# Antibody substitutions at a loop-rich site on an SMI1/KNR4 family protein

This site on an SMI1/KNR4 family protein from Bacteroidota poses a mixed chemical problem. Aromatic and aliphatic side chains lie among acidic ones, largely on loops, so a binder must cover nonpolar surface without stranding charged groups away from water or a partner.

Target sequence: MNMRAKNTRETITRASALPFAETYKPCDTDQLEKFIDRLITSGHGWSDEITDFLTISNGFFYNGIYVYSLGSDETPDFMDMITANLQWDIADRLPGCVMFGRSDEEVYVYNQPENKFQILDLTGWDEYYAFDTMNELLEFVISERI

Starting antibody Fv: VH: QVQLQESGPGLVKPSETLSLTCTVSGFSDNGKAIHWVRQAPGKGLEWLGVIDYAGITGYNTPFTSRLTISVDTSKNQFSLKLSSVTAADTAVYYCARWEQMLLLHWGQGTLVTVSS VL: EIVLTQSPDFQSVTPKEKVTITCRASQSVIGYLHWYQQKPDQSPKLLIKHATTLQSGIPSRFSGSGSGTDFTLTINSLEAEDAATYYCQQTNKAPLTFGQGTKLEIK

Modelled complex:
Amino acid sequence: MNMRAKNTRETITRASALPFAETYKPCDTDQLEKFIDRLITSGHGWSDEITDFLTISNGFFYNGIYVYSLGSDETPDFMDMITANLQWDIADRLPGCVMFGRSDEEVYVYNQPENKFQILDLTGWDEYYAFDTMNELLEFVISERI
Amino acid sequence: QVQLQESGPGLVKPSETLSLTCTVSGFSDNGKAIHWVRQAPGKGLEWLGVIDYAGITGYNTPFTSRLTISVDTSKNQFSLKLSSVTAADTAVYYCARWEQMLLLHWGQGTLVTVSS
Amino acid sequence: EIVLTQSPDFQSVTPKEKVTITCRASQSVIGYLHWYQQKPDQSPKLLIKHATTLQSGIPSRFSGSGSGTDFTLTINSLEAEDAATYYCQQTNKAPLTFGQGTKLEIK
């Protein structure tokens, strides 16, 4: 297990012990591949860090924030990543990016052209914060909600 | 058969501590959080707080100084203590189990009356 | 905290008619909005979860719609047994909050 996957697993494990957390069945890489291909061919970016997350928990919820699921049969429809990226027109709005999560006020994206993970304002889509890793972004938003 | 059962004294004197227990049975998996909700007679529902099996709590703001929620995992029992009660704390008290990002299973409730 | 405002507070309705109850949130709850039915001396009973999903065992005359801040519970062809108080509840953020309730009576 590489250090990135270990850190992600540790973050999910700590958060899953909190009273408002929900985790979901892991998805294997083969099951994700066709859905990832759909996102990429539609003009979105992708990071192996998102794959790492979904292979630990395919979707995640904690106290007002969530990570979208991909191809899941157990999460609510509004947690579907492909549906969310279509609904918000991410391919046109943010070329080369993918929206992998959100809160009621913020959007979490991976920006492949700039190779960074961002928290954007949901209303104006201005960058609030940028991180080198998905795990840093998640630790930040989870820690604000503890 | 999924069951949550509240129990405790039905009458509590003003200024004393209201103390309730929720016993949880019939679940194939443990580890889901238990919430407490109350309803004053003829009124709406009010969320009090939550605890998980690790003992981590969250309380609604008006109750942070008076409310203690605890768990005995060996007995699958969850306890609520509300100190310094007044007539305003007269209510039916429910425990409810968190699942699928909502309060999916509810106990039948127990009425607690605060009266001299 | 997220305030949920239901409308109407009370409605007297004729059997077989369509009933619509609304719930407005003071800030977005995305899809984490649920509907409960409560009859006298009973605990709340879940009808609709996650805004639109009918709970198992609930008659198909109940449906939910909406997302974000505006949500609707619909009862198509009201039955006498549907006389109850209805609550919306959000689980997006703590503290968890309920609407003030809508009481339905049968004419």
């Amino acid at each position: 297990m590489n250090m990135r996957a270990k850190n992600t697993r540790e973050t999910i494990t700590r958060a899953s012990a909190l009273p408002f957390a929900e985790t979901y069945k892991p998805c294997d890489t083969d099951q994700l591949e066709k859905f990832i291909d759909r996102l990429i061919t539609s003009g979105h970016g992708w990071s192996d860090e998102i794959t790492d997350f979904l292979t630990i928990s395919n979707g995640f919820f904690y106290n007002g924030i969530y990570v979208y699921s991909l191809g899941s049969d157990e999460t609510p429809d509004f947690m579907d990543m492909i549906t969310a990226n279509l609904q918000w027109d991410i391919a046109d709005r943010l070329p080369g990016c993918v929206m992998f999560g959100r809160s009621d006020e913020e959007v979490y994206v991976y920006n492949q052209p700039e190779n960074k993970f961002q928290i954007l304002d949901l209303t104006g889509w201005d960058e609030y914060y940028a991180f080198d890793t998905m795990n840093e972004l998640l630790e930040f938003v989870i820690s604000e909600r503890i | 058969q999924v069951q949550l059962q509240e129990s405790g004294p039905g009458l509590v004197k003003p200024s004393e501590t209201l103390s309730l227990t929720c016993t949880v049975s019939g679940f194939s998996d443990n580890g889901k959080a238990i919430h407490w909700v109350r309803q004053a007679p003829g009124k709406g529902l009010e969320w009090l707080g939550v605890i998980d099996y690790a003992g981590i709590t969250g309380y609604n703001t008006p109750f942070t100084s008076r409310l203690t929620i605890s768990v005995d995992t060996s007995k699958n029992q969850f306890s609520l203590k509300l100190s310094s009660v007044t007539a305003a704390d007269t209510a039916v008290y429910y425990c409810a189990r968190w699942e699928q990002m909502l309060l999916l299973h509810w106990g039948q409730g127990t009425l607690v009356t605060v009266s001299s | 905290e997220i305030v949920l405002t239901q409308s109407p507070d009370f409605q007297s309705v004729t059997p077989k008619e369509k009933v619509t109850i609304t719930c407005r949130a003071s800030q977005s709850v995305i899809g984490y909005l649920h509907w409960y039915q409560q009859k006298p001396d009973q605990s709340p009973k879940l009808l609709i979860k996650h805004a639109t999903t009918l709970q198992s065992g609930i008659p198909s005359r109940f449906s939910g719609s909406g997302s974000g801040t505006d949500f609707t519970l619909t009862i198509n062809s009201l039955e006498a047994e549907d006389a109850a108080t209805y609550y919306c509840q959000q689980t997006n953020k703590a503290p968890l909050t309920f609407g003030q309730g809508t009481k339905l009576e049968i004419k």

All structures and outcomes here come from computation, and none is measured. Numbering is sequential along each chain. Binder residues are labelled heavy or light, and unlabelled residues belong to the target. Each mutant is built on and compared with the template, the best design so far.

## Light CDR3 and heavy CDR2

Light p.Lys93Glu reverses the charge of a residue that forms a salt bridge with Asp104 and lies near Arg145. This mutant is predicted to bind far worse. It cannot be placed reliably on the target, but repulsion from Asp104 is a plausible cause.

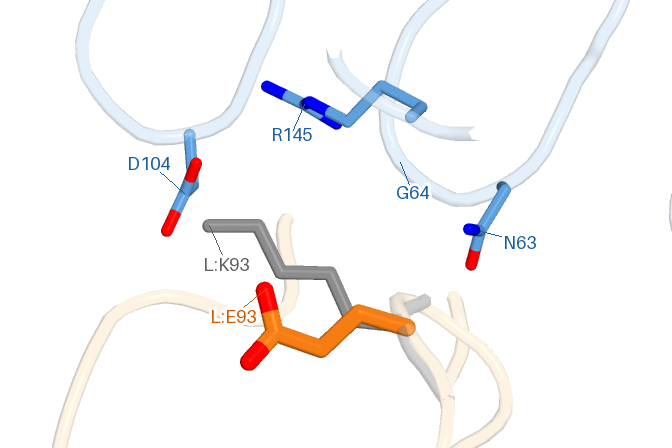
Light p.Lys93Glu is overlaid on the template's pose near Asn63, Gly64, Asp104 and Arg145, with the old side chain gray, the new one orange and target residues blue. Each close-up shows one of several predicted models, with close polar atoms joined by dashes; only those that persist from model to model count as bonds in the text.

Heavy p.Gly58Asp adds a carboxylate at a CDR2 position with no consistent target contact. With it, the modelled complex seems far more loosely bound. No dependable binding geometry emerges, so contacts cannot explain the loss.

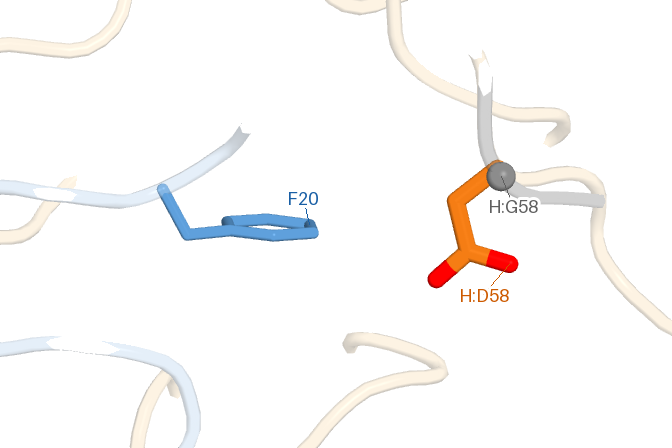
Heavy p.Gly58Asp is shown with Phe20.

Heavy p.Asp52Ser + p.Gly58Asp combines that substitution with replacement of an aspartate that grazes Ala17, Leu18 and Pro19. Judged against the template, the pair confers greatly improved predicted binding, and both are carried forward. Heavy Ser52 hydrogen-bonds to the Ala17 backbone and rests against Pro19, while heavy Asp58 meets Phe20. Because heavy p.Gly58Asp alone fares poorly, the serine accounts for the reversal, probably because a small, neutral group suits this nonpolar stretch better than a carboxylate.

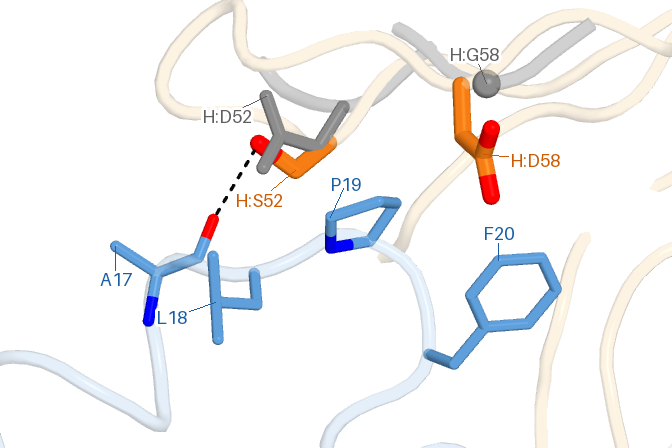
Heavy p.Asp52Ser + p.Gly58Asp is shown with Ala17, Leu18, Pro19 and Phe20.

Heavy p.Ser52Tyr puts an aromatic ring in place of the serine contacting Ala17 and Pro19. In the prediction, the mutant underperforms the template by a wide margin. Its placement is uncertain, and the ring is probably too large for the space.

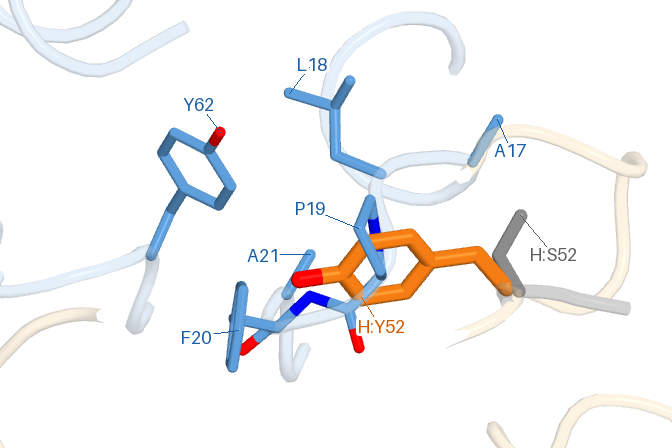
Heavy p.Ser52Tyr is overlaid on the template's pose near Ala17 through Ala21 and Tyr62.

## The acidic loop and the aromatic surfaces

Light p.Gln27Arg replaces a CDR1 glutamine that hydrogen-bonds to Asp104. According to the structural model, it increases binding, and the mutant becomes the template. The arginine forms salt bridges with Asp104 and Glu105, while heavy Met101 and light Asn92 gain contacts with Tyr66. A cation complements this acidic loop, although the gain could also come from the adjustments elsewhere.

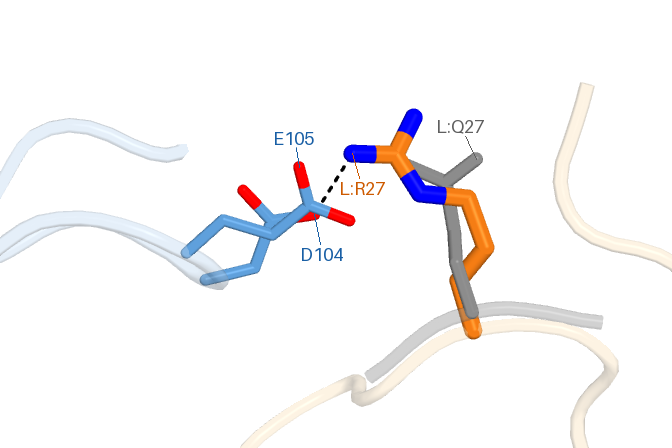
Light p.Gln27Arg is shown with Asp104 and Glu105.

Heavy p.Met101Glu + light p.Asn92Val alters both CDR3 loops. The methionine lies against Glu22, Phe61 and Tyr66, and the asparagine hydrogen-bonds to Gly64 and Tyr66. This mutant is expected to bind worse. Heavy Glu101 gains a hydrogen bond to Tyr24 but sits near the like-charged Glu22. Light Val92 keeps the backbone bond to Gly64 and loses the bonds to Tyr66. Either the repulsion or the lost bonds could be responsible.

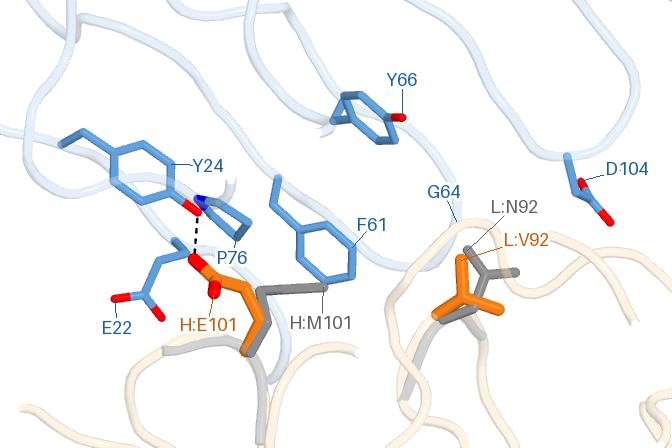
Heavy p.Met101Glu + light p.Asn92Val is shown with Glu22, Tyr24, Phe61, Gly64 and Tyr66.

Heavy p.Asp58Ser + light p.Ser28Gly shortens the aspartate against Phe20 and removes a side chain that skims Asp104. With both, the computed complex seems more loosely bound. Heavy Ser58 only brushes Pro19 and Phe20, and light Gly28 remains marginal. Reduced coverage of Phe20 or a more flexible light CDR1 may contribute, but the pair does not separate them.

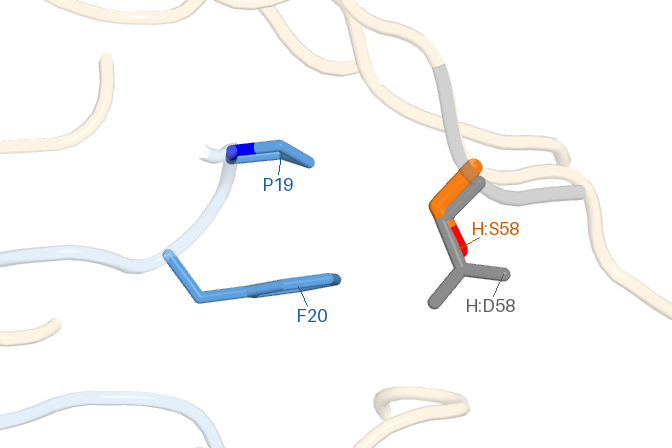
Heavy p.Asp58Ser is shown with Pro19 and Phe20.

Light p.Ile30Trp + p.Asn92His enlarges an isoleucine touching Tyr66, Phe78, Met79 and Arg102, along with the asparagine bonded to Gly64 and Tyr66. Relative to the template, the pair confers sharply diminished predicted binding. The model finds no trustworthy arrangement for the complex. Two added rings may crowd Tyr66, though neither can be blamed individually.

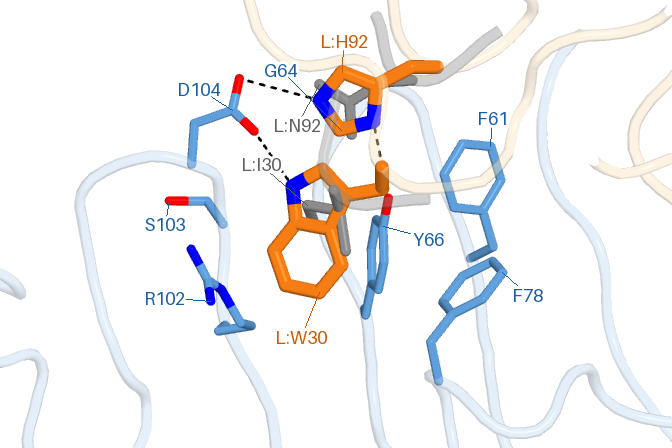
Light p.Ile30Trp + p.Asn92His is shown with Gly64, Tyr66, Phe78 and Arg102.

Light p.Tyr32Met exchanges a CDR1 ring contacting Phe61, Tyr66, Pro76, Phe78 and Met79 for a flexible thioether. The mutant outperforms the template in the prediction and takes its place. The methionine retains Phe61, Tyr66 and Phe78, while heavy Met101 shifts from Tyr66 to Pro76 and Met79, and heavy Trp98 reaches Phe61. Removing the bulky ring may let neighbouring side chains settle more favorably.

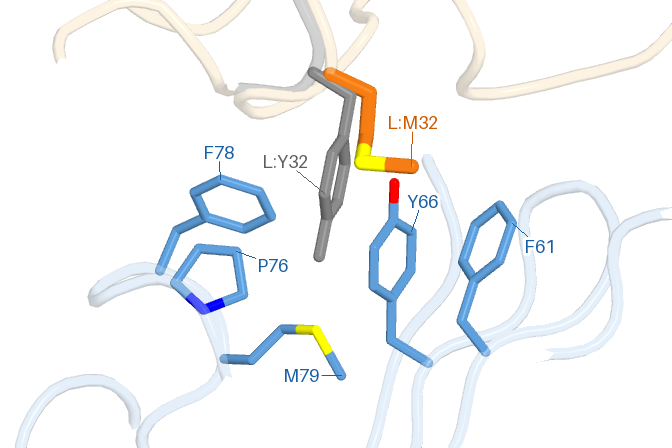
Light p.Tyr32Met is shown with Phe61, Tyr66, Pro76, Phe78 and Met79.

## The margins at Ala17 and Asp104

Heavy p.Ala54Ile enlarges a CDR2 residue that scarcely reaches Ala17. According to the model, binding is essentially unaffected, and the template stands. The isoleucine now contacts Ala17, but heavy Ile56 loses that contact, suggesting an even trade.

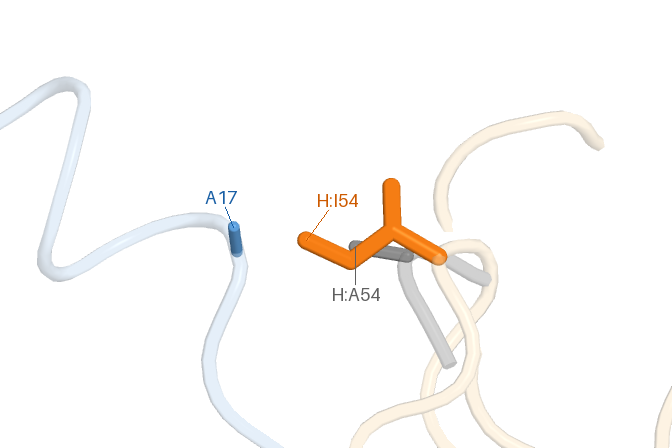
Heavy p.Ala54Ile is shown with Ala17.

Light p.Arg27Asn removes the cation paired with Asp104 and Glu105. This mutant is predicted to bind about as well as the template, which keeps its arginine. The asparagine makes no lasting target contact. The salt bridges therefore appear dispensable in this template, perhaps because water competes for the charges, and they do not by themselves explain the earlier gain over glutamine.

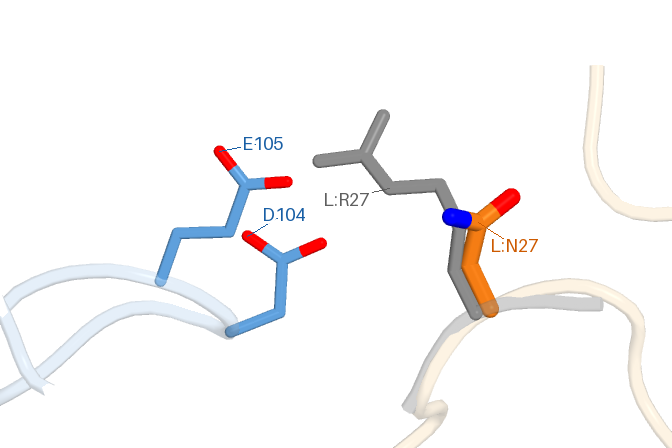
Light p.Arg27Asn is shown with Asp104 and Glu105.

Light p.Arg27Tyr + p.Lys93Arg changes both residues that form salt bridges with Asp104. The modelled complex seems about as tightly bound, and neither substitution is retained. Light Tyr27 lies against Asp104 and Glu105 and hydrogen-bonds to the latter. Light Arg93 preserves the salt bridge and the contact with Arg145. Set beside the glutamate mutant, this suggests that charge matters more than exact shape at light position 93.

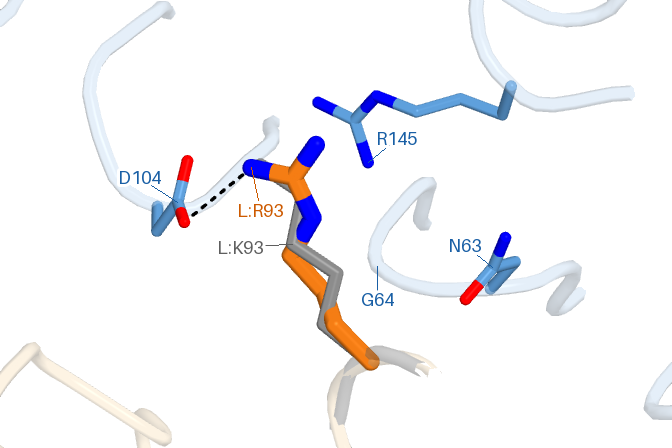
Light p.Lys93Arg is shown with Asn63, Gly64, Asp104 and Arg145.

## Around Phe20, Phe61 and Phe78

Heavy p.Trp98Ala removes a CDR3 indole that covers Phe20 and Phe61 and hydrogen-bonds to Glu22. Judged against the template, it confers diminished predicted binding. The alanine does not engage the target, heavy His35 loses Phe20, and heavy Met101 moves from Pro76 and Met79 onto Phe20. That rearrangement apparently cannot replace a side chain offering both a broad nonpolar face and a hydrogen-bond donor.

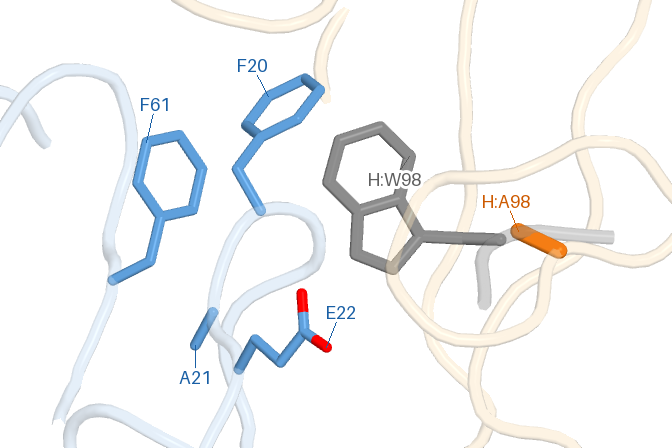
Heavy p.Trp98Ala is shown with Phe20, Ala21, Glu22 and Phe61.

Light p.Met32Asn places a short amide where methionine touches Phe61, Tyr66 and Phe78. Computationally, the mutant performs like the template and is not adopted. The asparagine hydrogen-bonds to Tyr66, and light Asn92 gains packing against the same ring. This fits the inference that shedding tyrosine's bulk matters more here than methionine's particular contacts.

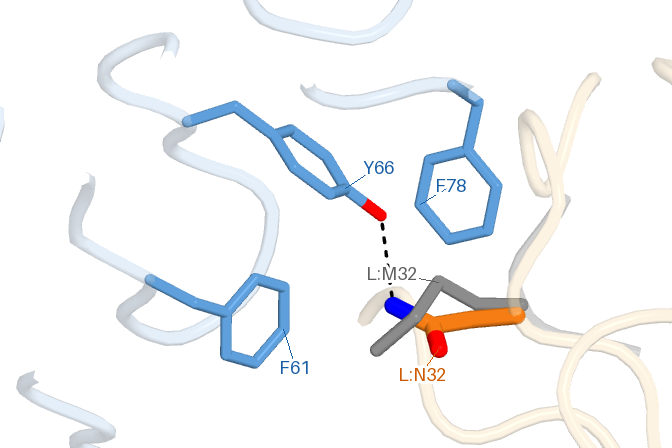
Light p.Met32Asn is shown with Phe61, Tyr66 and Phe78.

Light p.Ile30Tyr + p.Met32Leu changes two residues that share Tyr66 and Phe78, with the isoleucine also touching Arg102 and the methionine Phe61. According to the structural model, the pair decreases binding. Both new residues keep those partners, and light Tyr30 adds hydrogen bonds to Arg102 and the Ser103 backbone. However, light His50 loses Pro76 and Phe78. The larger ring or the branched leucine may disturb nearby packing enough to outweigh the added bonds.

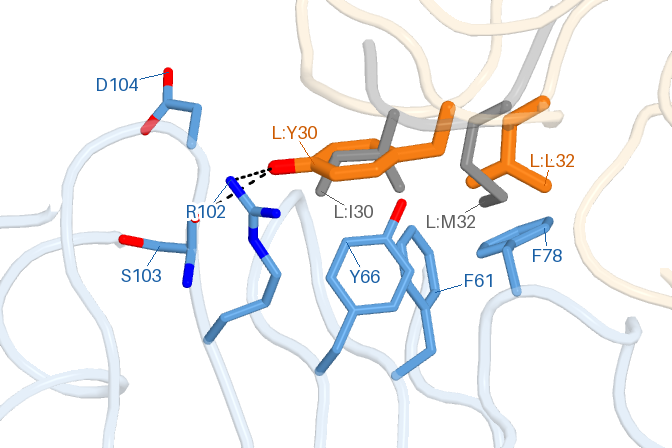
Light p.Ile30Tyr + p.Met32Leu is shown with Phe61, Tyr66, Phe78, Arg102 and Ser103.

## The segment from Ala17 to Glu22

Heavy p.Met101Val shortens a side chain spanning Glu22, Phe61, Pro76 and Met79. This mutant is expected to bind about the same, so methionine stays. Valine keeps Glu22 and Phe61 and adds a hydrogen bond from its backbone to Glu22. The longer reach seems unnecessary, or is offset by that bond.

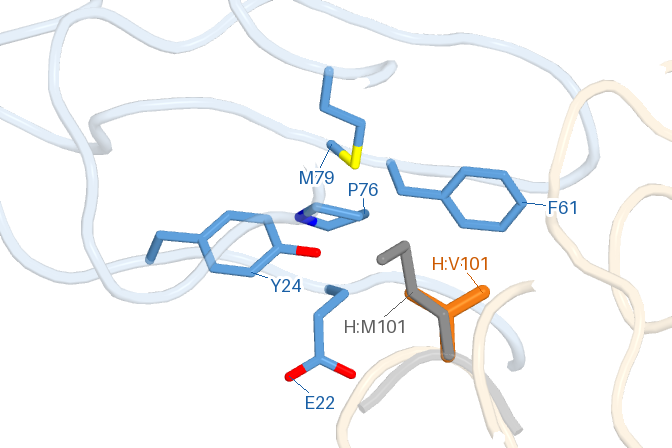
Heavy p.Met101Val is shown with Glu22, Tyr24, Phe61, Pro76 and Met79.

Heavy p.Ser52Val replaces the serine that bonds to the Ala17 backbone and touches Pro19. With it, the predicted complex seems about as tightly bound, and the template is unchanged. Valine keeps Pro19 but lacks the hydrogen bond, and heavy Ile56 loses Ala17 and Leu18. Across aspartate, serine, tyrosine and valine, the simplest reading is that this position favors a compact, uncharged residue, with the hydroxyl optional.

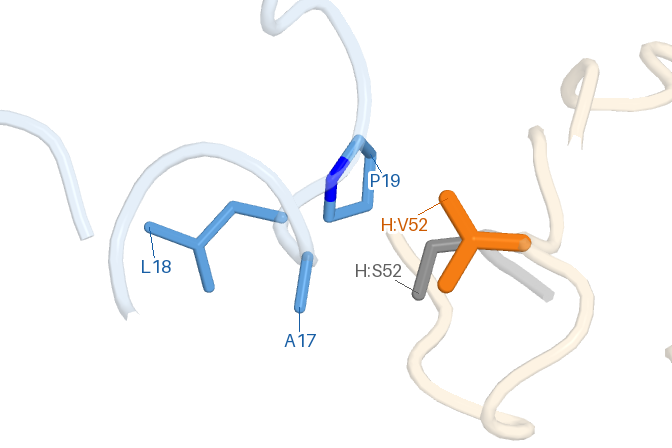
Heavy p.Ser52Val is shown with Ala17, Leu18 and Pro19.

## The whole interface

The best design overall carries heavy p.Asp52Ser + p.Gly58Asp and light p.Gln27Arg + p.Tyr32Met. Its predicted binding is far better than that of the starting antibody, and its interface is modelled with confidence.

Final sequence: VH: QVQLQESGPGLVKPSETLSLTCTVSGFSDNGKAIHWVRQAPGKGLEWLGVISYAGITDYNTPFTSRLTISVDTSKNQFSLKLSSVTAADTAVYYCARWEQMLLLHWGQGTLVTVSS VL: EIVLTQSPDFQSVTPKEKVTITCRASRSVIGMLHWYQQKPDQSPKLLIKHATTLQSGIPSRFSGSGSGTDFTLTINSLEAEDAATYYCQQTNKAPLTFGQGTKLEIK

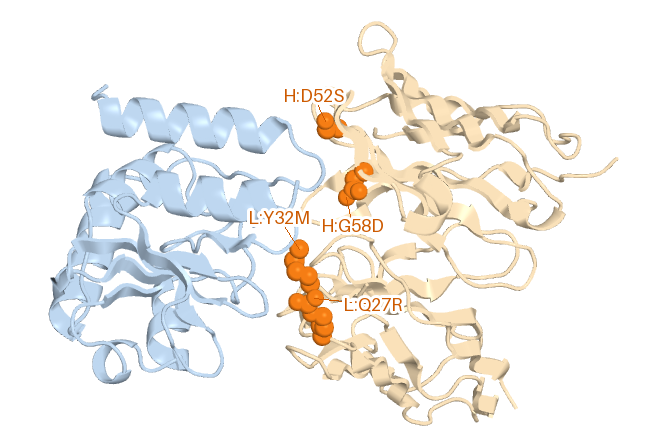
The final complex is shown with the target pale blue, the binder pale orange and the side chains that differ from the start as orange spheres.

The predictions favor a binder that surrounds Phe20. Heavy His35, Trp47, Val50, Asp58 and Trp98 do so together with light Ala94 and Leu96, and the indole at heavy position 98 also engages Phe61 and Glu22. Heavy position 52 is best kept small and neutral, and heavy Asp58 is supported only alongside such a residue. Over Phe61, Tyr66 and Phe78, the favored designs keep light Ile30 and Asn92, with methionine or asparagine at light position 32 and methionine or valine at heavy position 101. Beside Asp104, they have a cation at light position 93, whereas light position 27 accepts varied chemistry.

The predictions argue against an acid at light position 93, a large ring at heavy position 52 and truncation of heavy Trp98. Less certainly, because the evidence comes from paired substitutions, they also disfavor an acid at heavy position 101, aromatic bulk at light position 30 and replacement of light Asn92.